Q: What surface of the target does the binder cover?

A: The target is an anaerobic dehydrogenase, or possibly one domain of it. The binder, a nanobody, covers a patch of strands and the loops around them, including the N-terminus. Every structure and binding outcome here is computed rather than measured.

Q: These are the starting sequences, each numbered sequentially rather than by an antibody scheme.

Target: MAEFTKVSKVLLESNGIYFIECPGCKTLHPLHVGQHHKVRWDFDGNLEKPTFSPSLMVNGGHSSQCHSFIRNGQIQFLSDCHHALAGQTVDLPEVEEL

Binder: QVQLQESGGGLVQPGGSLRLSCAASGLTSSIFIMGWFRQAPGKEREFVAMILLARGTTDYADSVKGRFTISRDNGKNTVYLQMDSLKPEDTAVYYCAARSIYNGNYNLYTDYDSWGQGTQVTVSS

Predicted starting complex, target first:
Amino acid sequence: MAEFTKVSKVLLESNGIYFIECPGCKTLHPLHVGQHHKVRWDFDGNLEKPTFSPSLMVNGGHSSQCHSFIRNGQIQFLSDCHHALAGQTVDLPEVEEL
Amino acid sequence: QVQLQESGGGLVQPGGSLRLSCAASGLTSSIFIMGWFRQAPGKEREFVAMILLARGTTDYADSVKGRFTISRDNGKNTVYLQMDSLKPEDTAVYYCAARSIYNGNYNLYTDYDSWGQGTQVTVSS
């Protein structure tokens, strides 16, 4: 299985891919950064209060749809999320060391 | 290349139990998620269960919640599907699948990178 490094309170990293804990889905969401990935986010390099652009869509069109912006160490859920935090902005939770 | 091998299928009576196993080999250092899917004759393949290997976080199709449990073997790339209270509608070929951290498709229920050959589960009186 993949190996992860905790690089800040809110970020895990594996092989140039960052991961956050999503408080709406209660699982890890990947964020592919770097030019060698087919789908890539722009990362501002702030490990403690990260911003990734553009928005993150997980399970689009599925009953577990999660759509968000990750800005300044917060996750802003859009209203089209299919979970309890739809339309809310909350701080990114602390990731557990894996 | 990740290779997946299922085992543990068979014939069981309604209300019975089976435990499926899936062993991953090859480039297993890239695996993020493993899951189980099933396909009954004449039907589309459907999601059954998944586990995020590093966290142990699980999810299930509504049709199997409370009856099926996905788990993993600590220190190995093997996952299990414990199937309890089996019903005739659970009859299908069960496939193991693996999802890489490099997978750029963010639909976690459909586009897995590697697939096993399947194991038959038959629930019949």

Each candidate carries substitutions in the template, the best binder so far. Does serine in place of Tyr102 weaken binding?

A: Yes, sharply, the prediction says. In CDR3, the tyrosine lies against the target's Asn15 and Ile17 and hydrogen-bonds to Asn15. With serine, no reliable pose emerges, perhaps because it is too small to cover that surface.

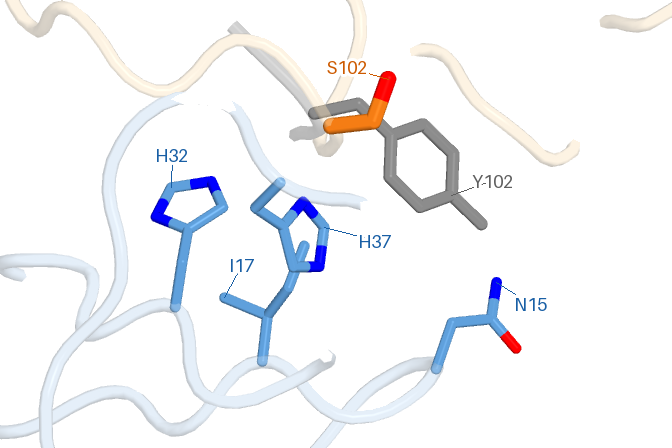
Serine in place of Tyr102 near Asn15 and Ile17, with the old side chain gray, the new orange and target residues blue. Only one of the repeated predictions is pictured each time, with dashes for its possible hydrogen bonds; the description keeps to bonds found in a majority of the models.

Q: Do arginines in place of Ser30 and Tyr109 improve complementarity?

A: No, predicted binding is far worse, and the binder's placement becomes uncertain. Ser30 only grazes the target's Ala2, whereas Tyr109 rests on its Asn59, His62 and Ser64, hydrogen-bonding to Ser64. Losing that ring may matter, but either arginine could be responsible.

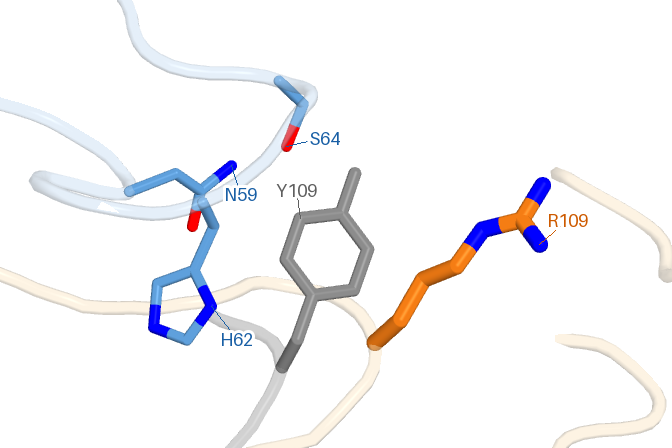
Arginine in place of Tyr109, near the target's Asn59, His62 and Ser64.

Q: Does binding survive threonine in place of Gly104 intact?

A: Yes, and it is predicted to improve. This CDR3 glycine hardly reaches the target's Val39, while threonine settles against both Val39 and His32, probably filling empty space. This candidate becomes the template.

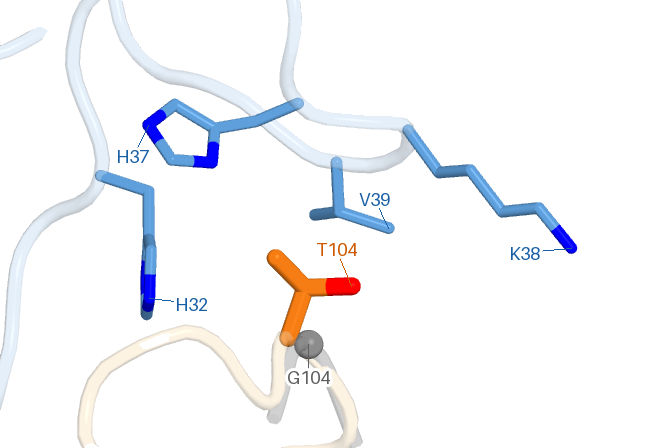
Threonine in place of Gly104, near the target's His32 and Val39.

Q: Do arginine in place of Asn103 and serine in place of Thr104 weaken binding?

A: Yes, greatly, as modelled. Arg103 gains a backbone hydrogen bond to the target's His32, which asparagine only brushes. Ser104 keeps threonine's partners and bonds to Val39's backbone. The binder's Tyr106 loses its bond to His32's backbone, but the contacts hardly explain so large a drop.

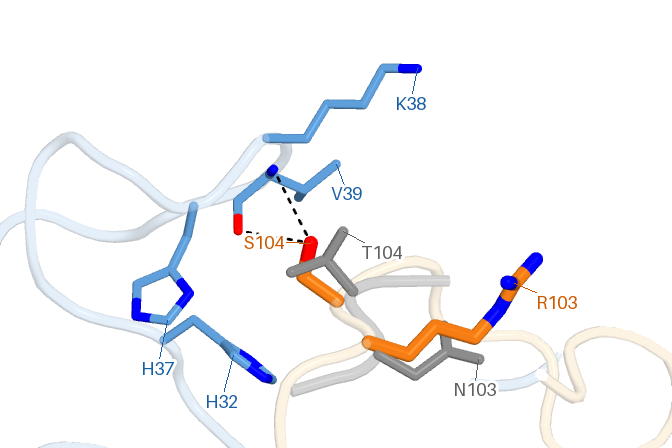
Arginine in place of Asn103 and serine in place of Thr104, near the target's His32 and Val39.

Q: Does arginine in place of Ile101 improve the fit?

A: No, computed binding worsens drastically, with no dependable pose. Isoleucine nestles among the target's Ala2, Ser14, Asn15, Ile17 and Phe19. That partly hydrophobic site probably cannot accommodate a long, charged side chain.

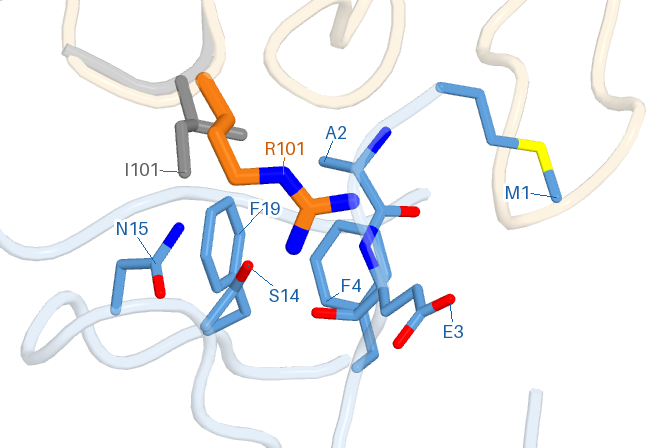
Arginine in place of Ile101, overlaid on the template's pose near the target's Ala2, Asn15 and Phe19.

Q: Does binding withstand leucine in place of Ser30 and glutamine in place of Leu52?

A: Yes, with a large predicted gain. In CDR2, Leu52 simply touches the target's Leu28. Glutamine keeps that contact and adds hydrogen bonds to Thr27 and Leu28's backbone. Leu30, in CDR1, only skims the target, so glutamine seems the likelier cause, though neither is tested alone. Both enter the template.

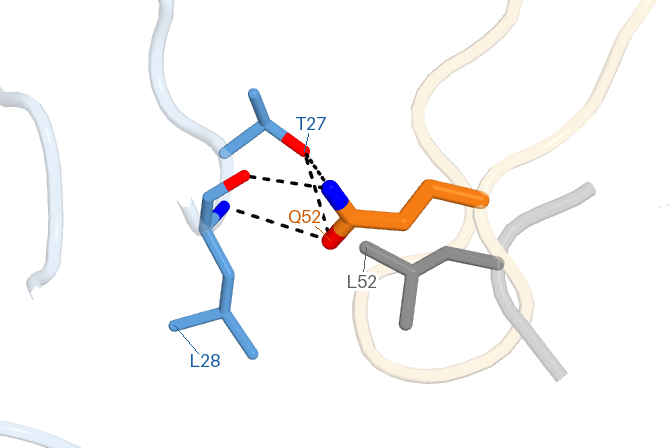
Glutamine in place of Leu52, near the target's Thr27 and Leu28.

Q: Do glutamate in place of Gln52 and serine in place of Tyr102 weaken binding?

A: Yes, a steep decline is expected. Glutamate keeps the hydrogen bonds but no longer lies against the target's Leu28, and serine gives up tyrosine's hold on Asn15 and Ile17. That serine is damaging alone in the starting binder, so it may explain much of this.

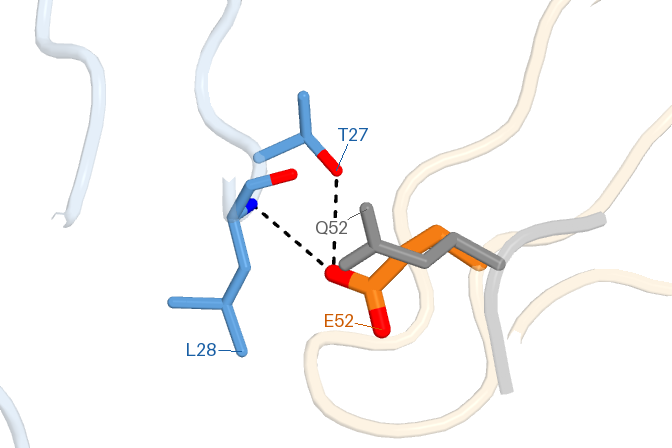
Glutamate in place of Gln52, near the target's Thr27 and Leu28.

Q: Is complementarity better with serine in place of Leu30 and glutamate in place of Gln52?

A: No, predicted binding worsens. Position 30 stays peripheral, while glutamate keeps its contacts with the target's Leu28 but loses the bond to Thr27. A neutral amide, able to donate hydrogen bonds, may suit this strand better, though the serine could contribute.

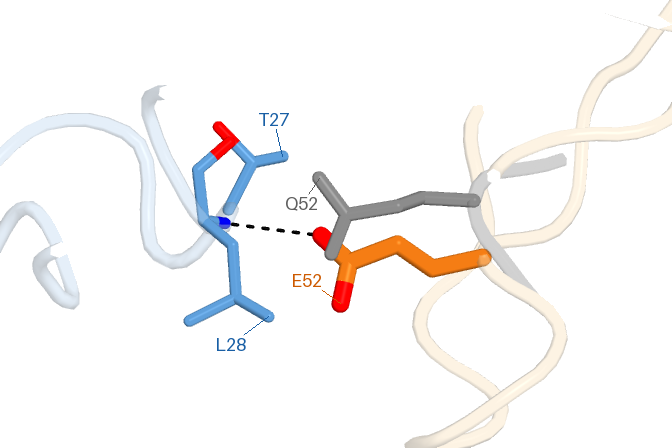
Glutamate in place of Gln52, beside the target's Thr27 and Leu28.

Q: Does binding survive aspartate in place of Thr28 and isoleucine in place of Tyr102?

A: No, it weakens in the prediction. Aspartate preserves threonine's backbone bond to the target's Met1. Isoleucine loses Asn15 and scarcely reaches Ile17, suggesting that hydrophobicity cannot replace a ring, although aspartate may share the blame.

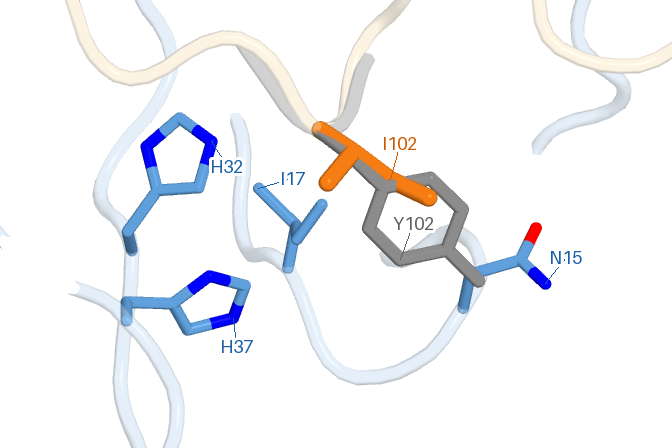
Isoleucine in place of Tyr102, near the target's Asn15 and Ile17.

Q: Does proline in place of Thr57 weaken binding?

A: Yes, it is predicted to. This CDR2 threonine hydrogen-bonds to the target's Thr27 and Lys26's backbone. Proline still touches Thr27 but loses those bonds, presumably because it has neither a hydroxyl nor a backbone NH.

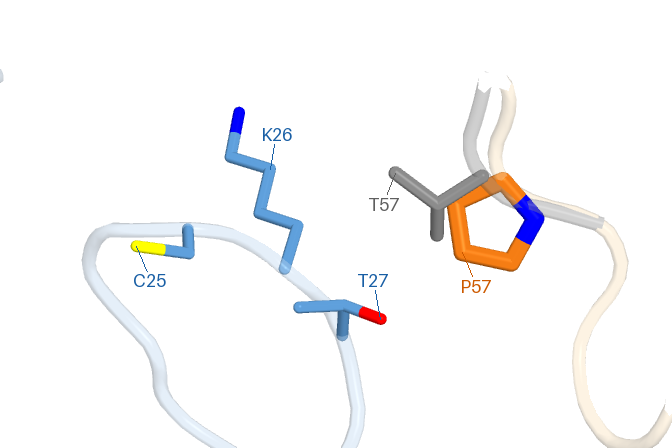
Proline in place of Thr57, near the target's Lys26 and Thr27.

Q: Do lysine in place of Tyr102 and serine in place of Thr104 improve the fit?

A: No, modelled binding declines. Serine retains the target's His32 and Val39, but lysine trades tyrosine's close contacts for glancing ones with Ile17, His32 and His37. The missing ring may be responsible, as may threonine's missing methyl.

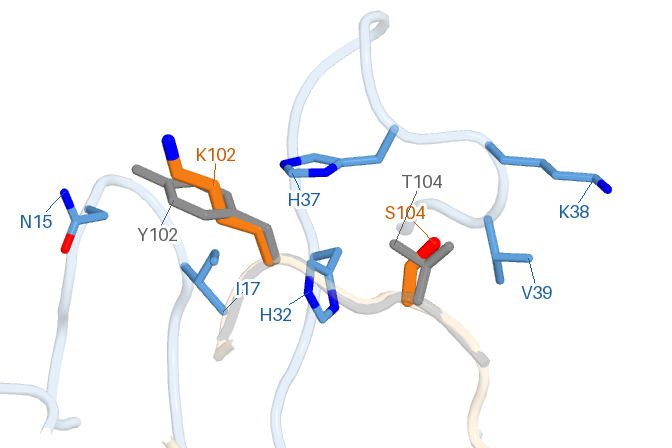
Lysine in place of Tyr102 and serine in place of Thr104, near the target's Ile17, His32 and Val39.

Q: Does binding survive glutamine in place of Ser29 and valine in place of Ile101?

A: Yes, it is predicted to stay about the same. Glutamine meets the target's Glu3 as serine does. Valine loses Ser14 but keeps Asn15, Ile17 and Phe19, so a smaller branched side chain apparently suffices. The template is unchanged.

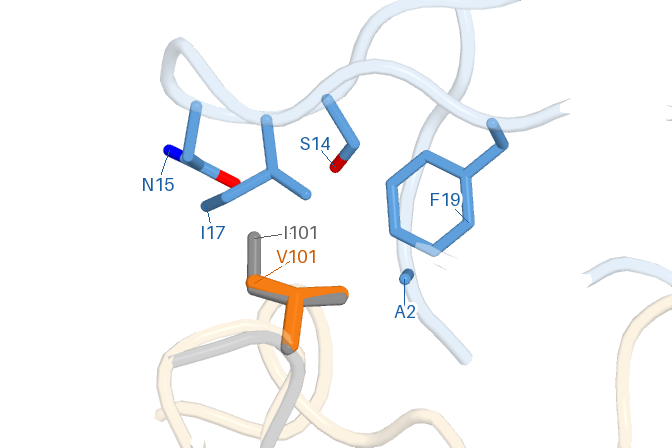
Valine in place of Ile101, near the target's Ser14, Ile17 and Phe19.

Q: Does proline in place of Leu108 weaken binding?

A: Yes, according to the prediction. This CDR3 leucine lies against the target's Val58 and Asn59, and its backbone hydrogen-bonds to Asn59. Proline keeps only a faint touch on Asn59, so both side chain and backbone probably matter.

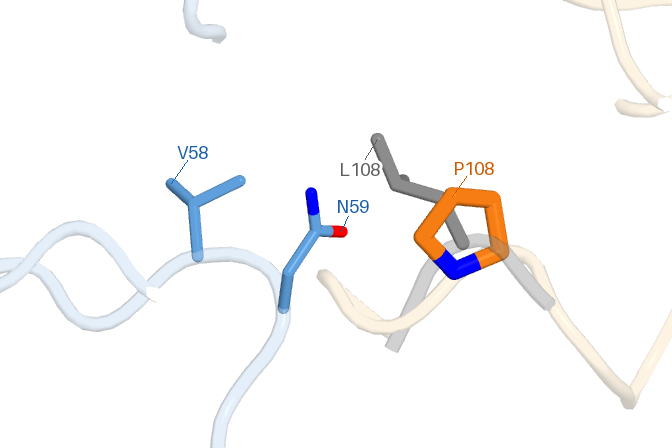
Proline in place of Leu108, near the target's Val58 and Asn59.

Q: Does tryptophan in place of Arg55 improve complementarity?

A: No, computed binding is much worse. Arginine, in CDR2, forms a salt bridge with the target's Glu21 and bonds to Glu96's backbone. Tryptophan loses both while spreading onto Val95 and Leu98. Broader coverage seemingly cannot compensate for leaving Glu21's charge unpaired.

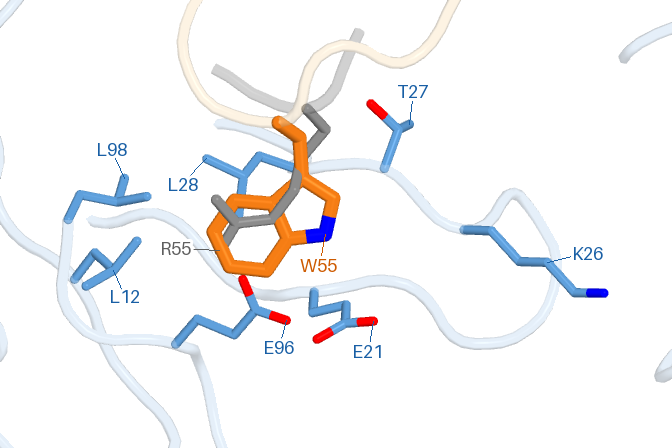
Tryptophan in place of Arg55, near the target's Glu21, Glu96 and Leu98.

Q: Does binding survive histidine in place of Tyr102 intact?

A: Yes, expected binding is essentially unchanged. Histidine loses the target's Asn15 but stays against Ile17, unlike serine, isoleucine or lysine. A flat ring there seems to be what counts. The template keeps tyrosine.

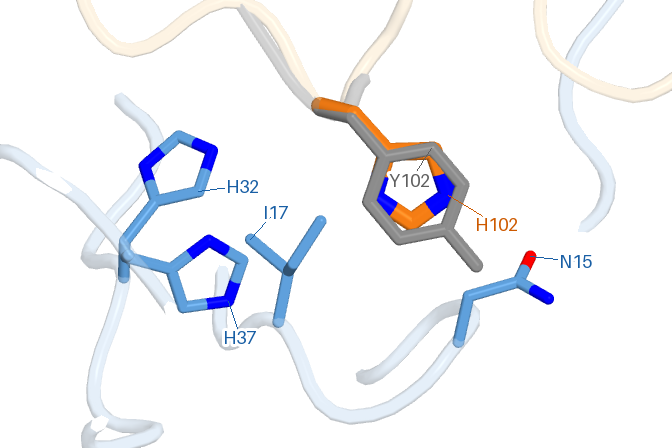
Histidine in place of Tyr102, near the target's Asn15 and Ile17.

Q: Do serine in place of Gln52 and histidine in place of Asn107 weaken binding?

A: Yes, predicted binding falls. Serine barely reaches the target's Thr27 and loses glutamine's hydrogen bonds. Histidine exchanges asparagine's bond to His62 for contact with Gly60. Either loss could be the cause.

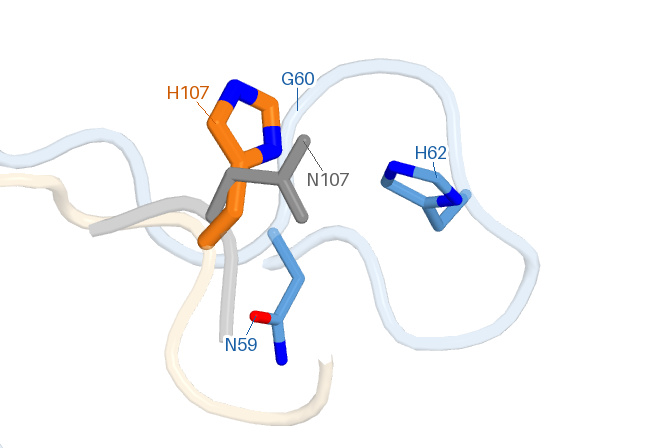
Histidine in place of Asn107, near the target's Gly60 and His62.

Q: Which design is best overall?

A: The template carrying Leu30, Gln52 and Thr104, which has a confidently modelled interface and far better predicted binding than the start.

Final binder: QVQLQESGGGLVQPGGSLRLSCAASGLTSLIFIMGWFRQAPGKEREFVAMIQLARGTTDYADSVKGRFTISRDNGKNTVYLQMDSLKPEDTAVYYCAARSIYNTNYNLYTDYDSWGQGTQVTVSS

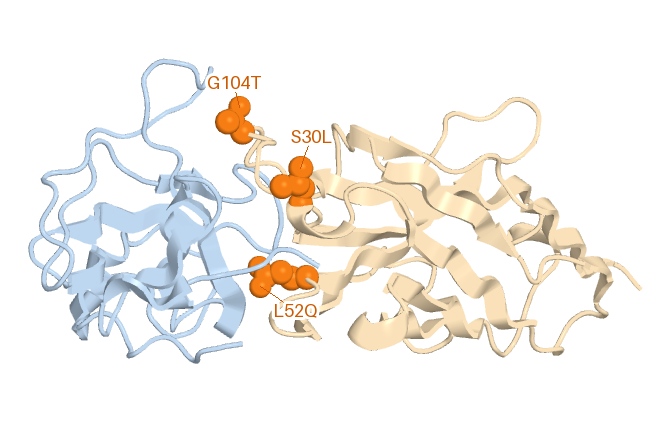
The final complex, with the target pale blue, the binder pale orange and the substituted side chains as orange spheres.

Q: What does this target want from a binder?

A: In CDR3, the predictions favor a branched hydrophobic residue at 101 and a ring at 102, both against the target's Ile17, with threonine at 104 against His32 and Val39. The binder's Leu108 and probably Tyr109 hold the region around the target's Asn59. The binder's Tyr106 and CDR1 Phe32 also make broad contacts, though neither is varied.

In CDR2, they favor polar partners: arginine at 55 for the target's Glu21, and threonine at 57 and probably glutamine at 52 for the strand around its Thr27.

They disfavor arginine at 101, side chains without a ring at 102, proline at 57 or 108, and trading the salt bridge at 55 for bulk.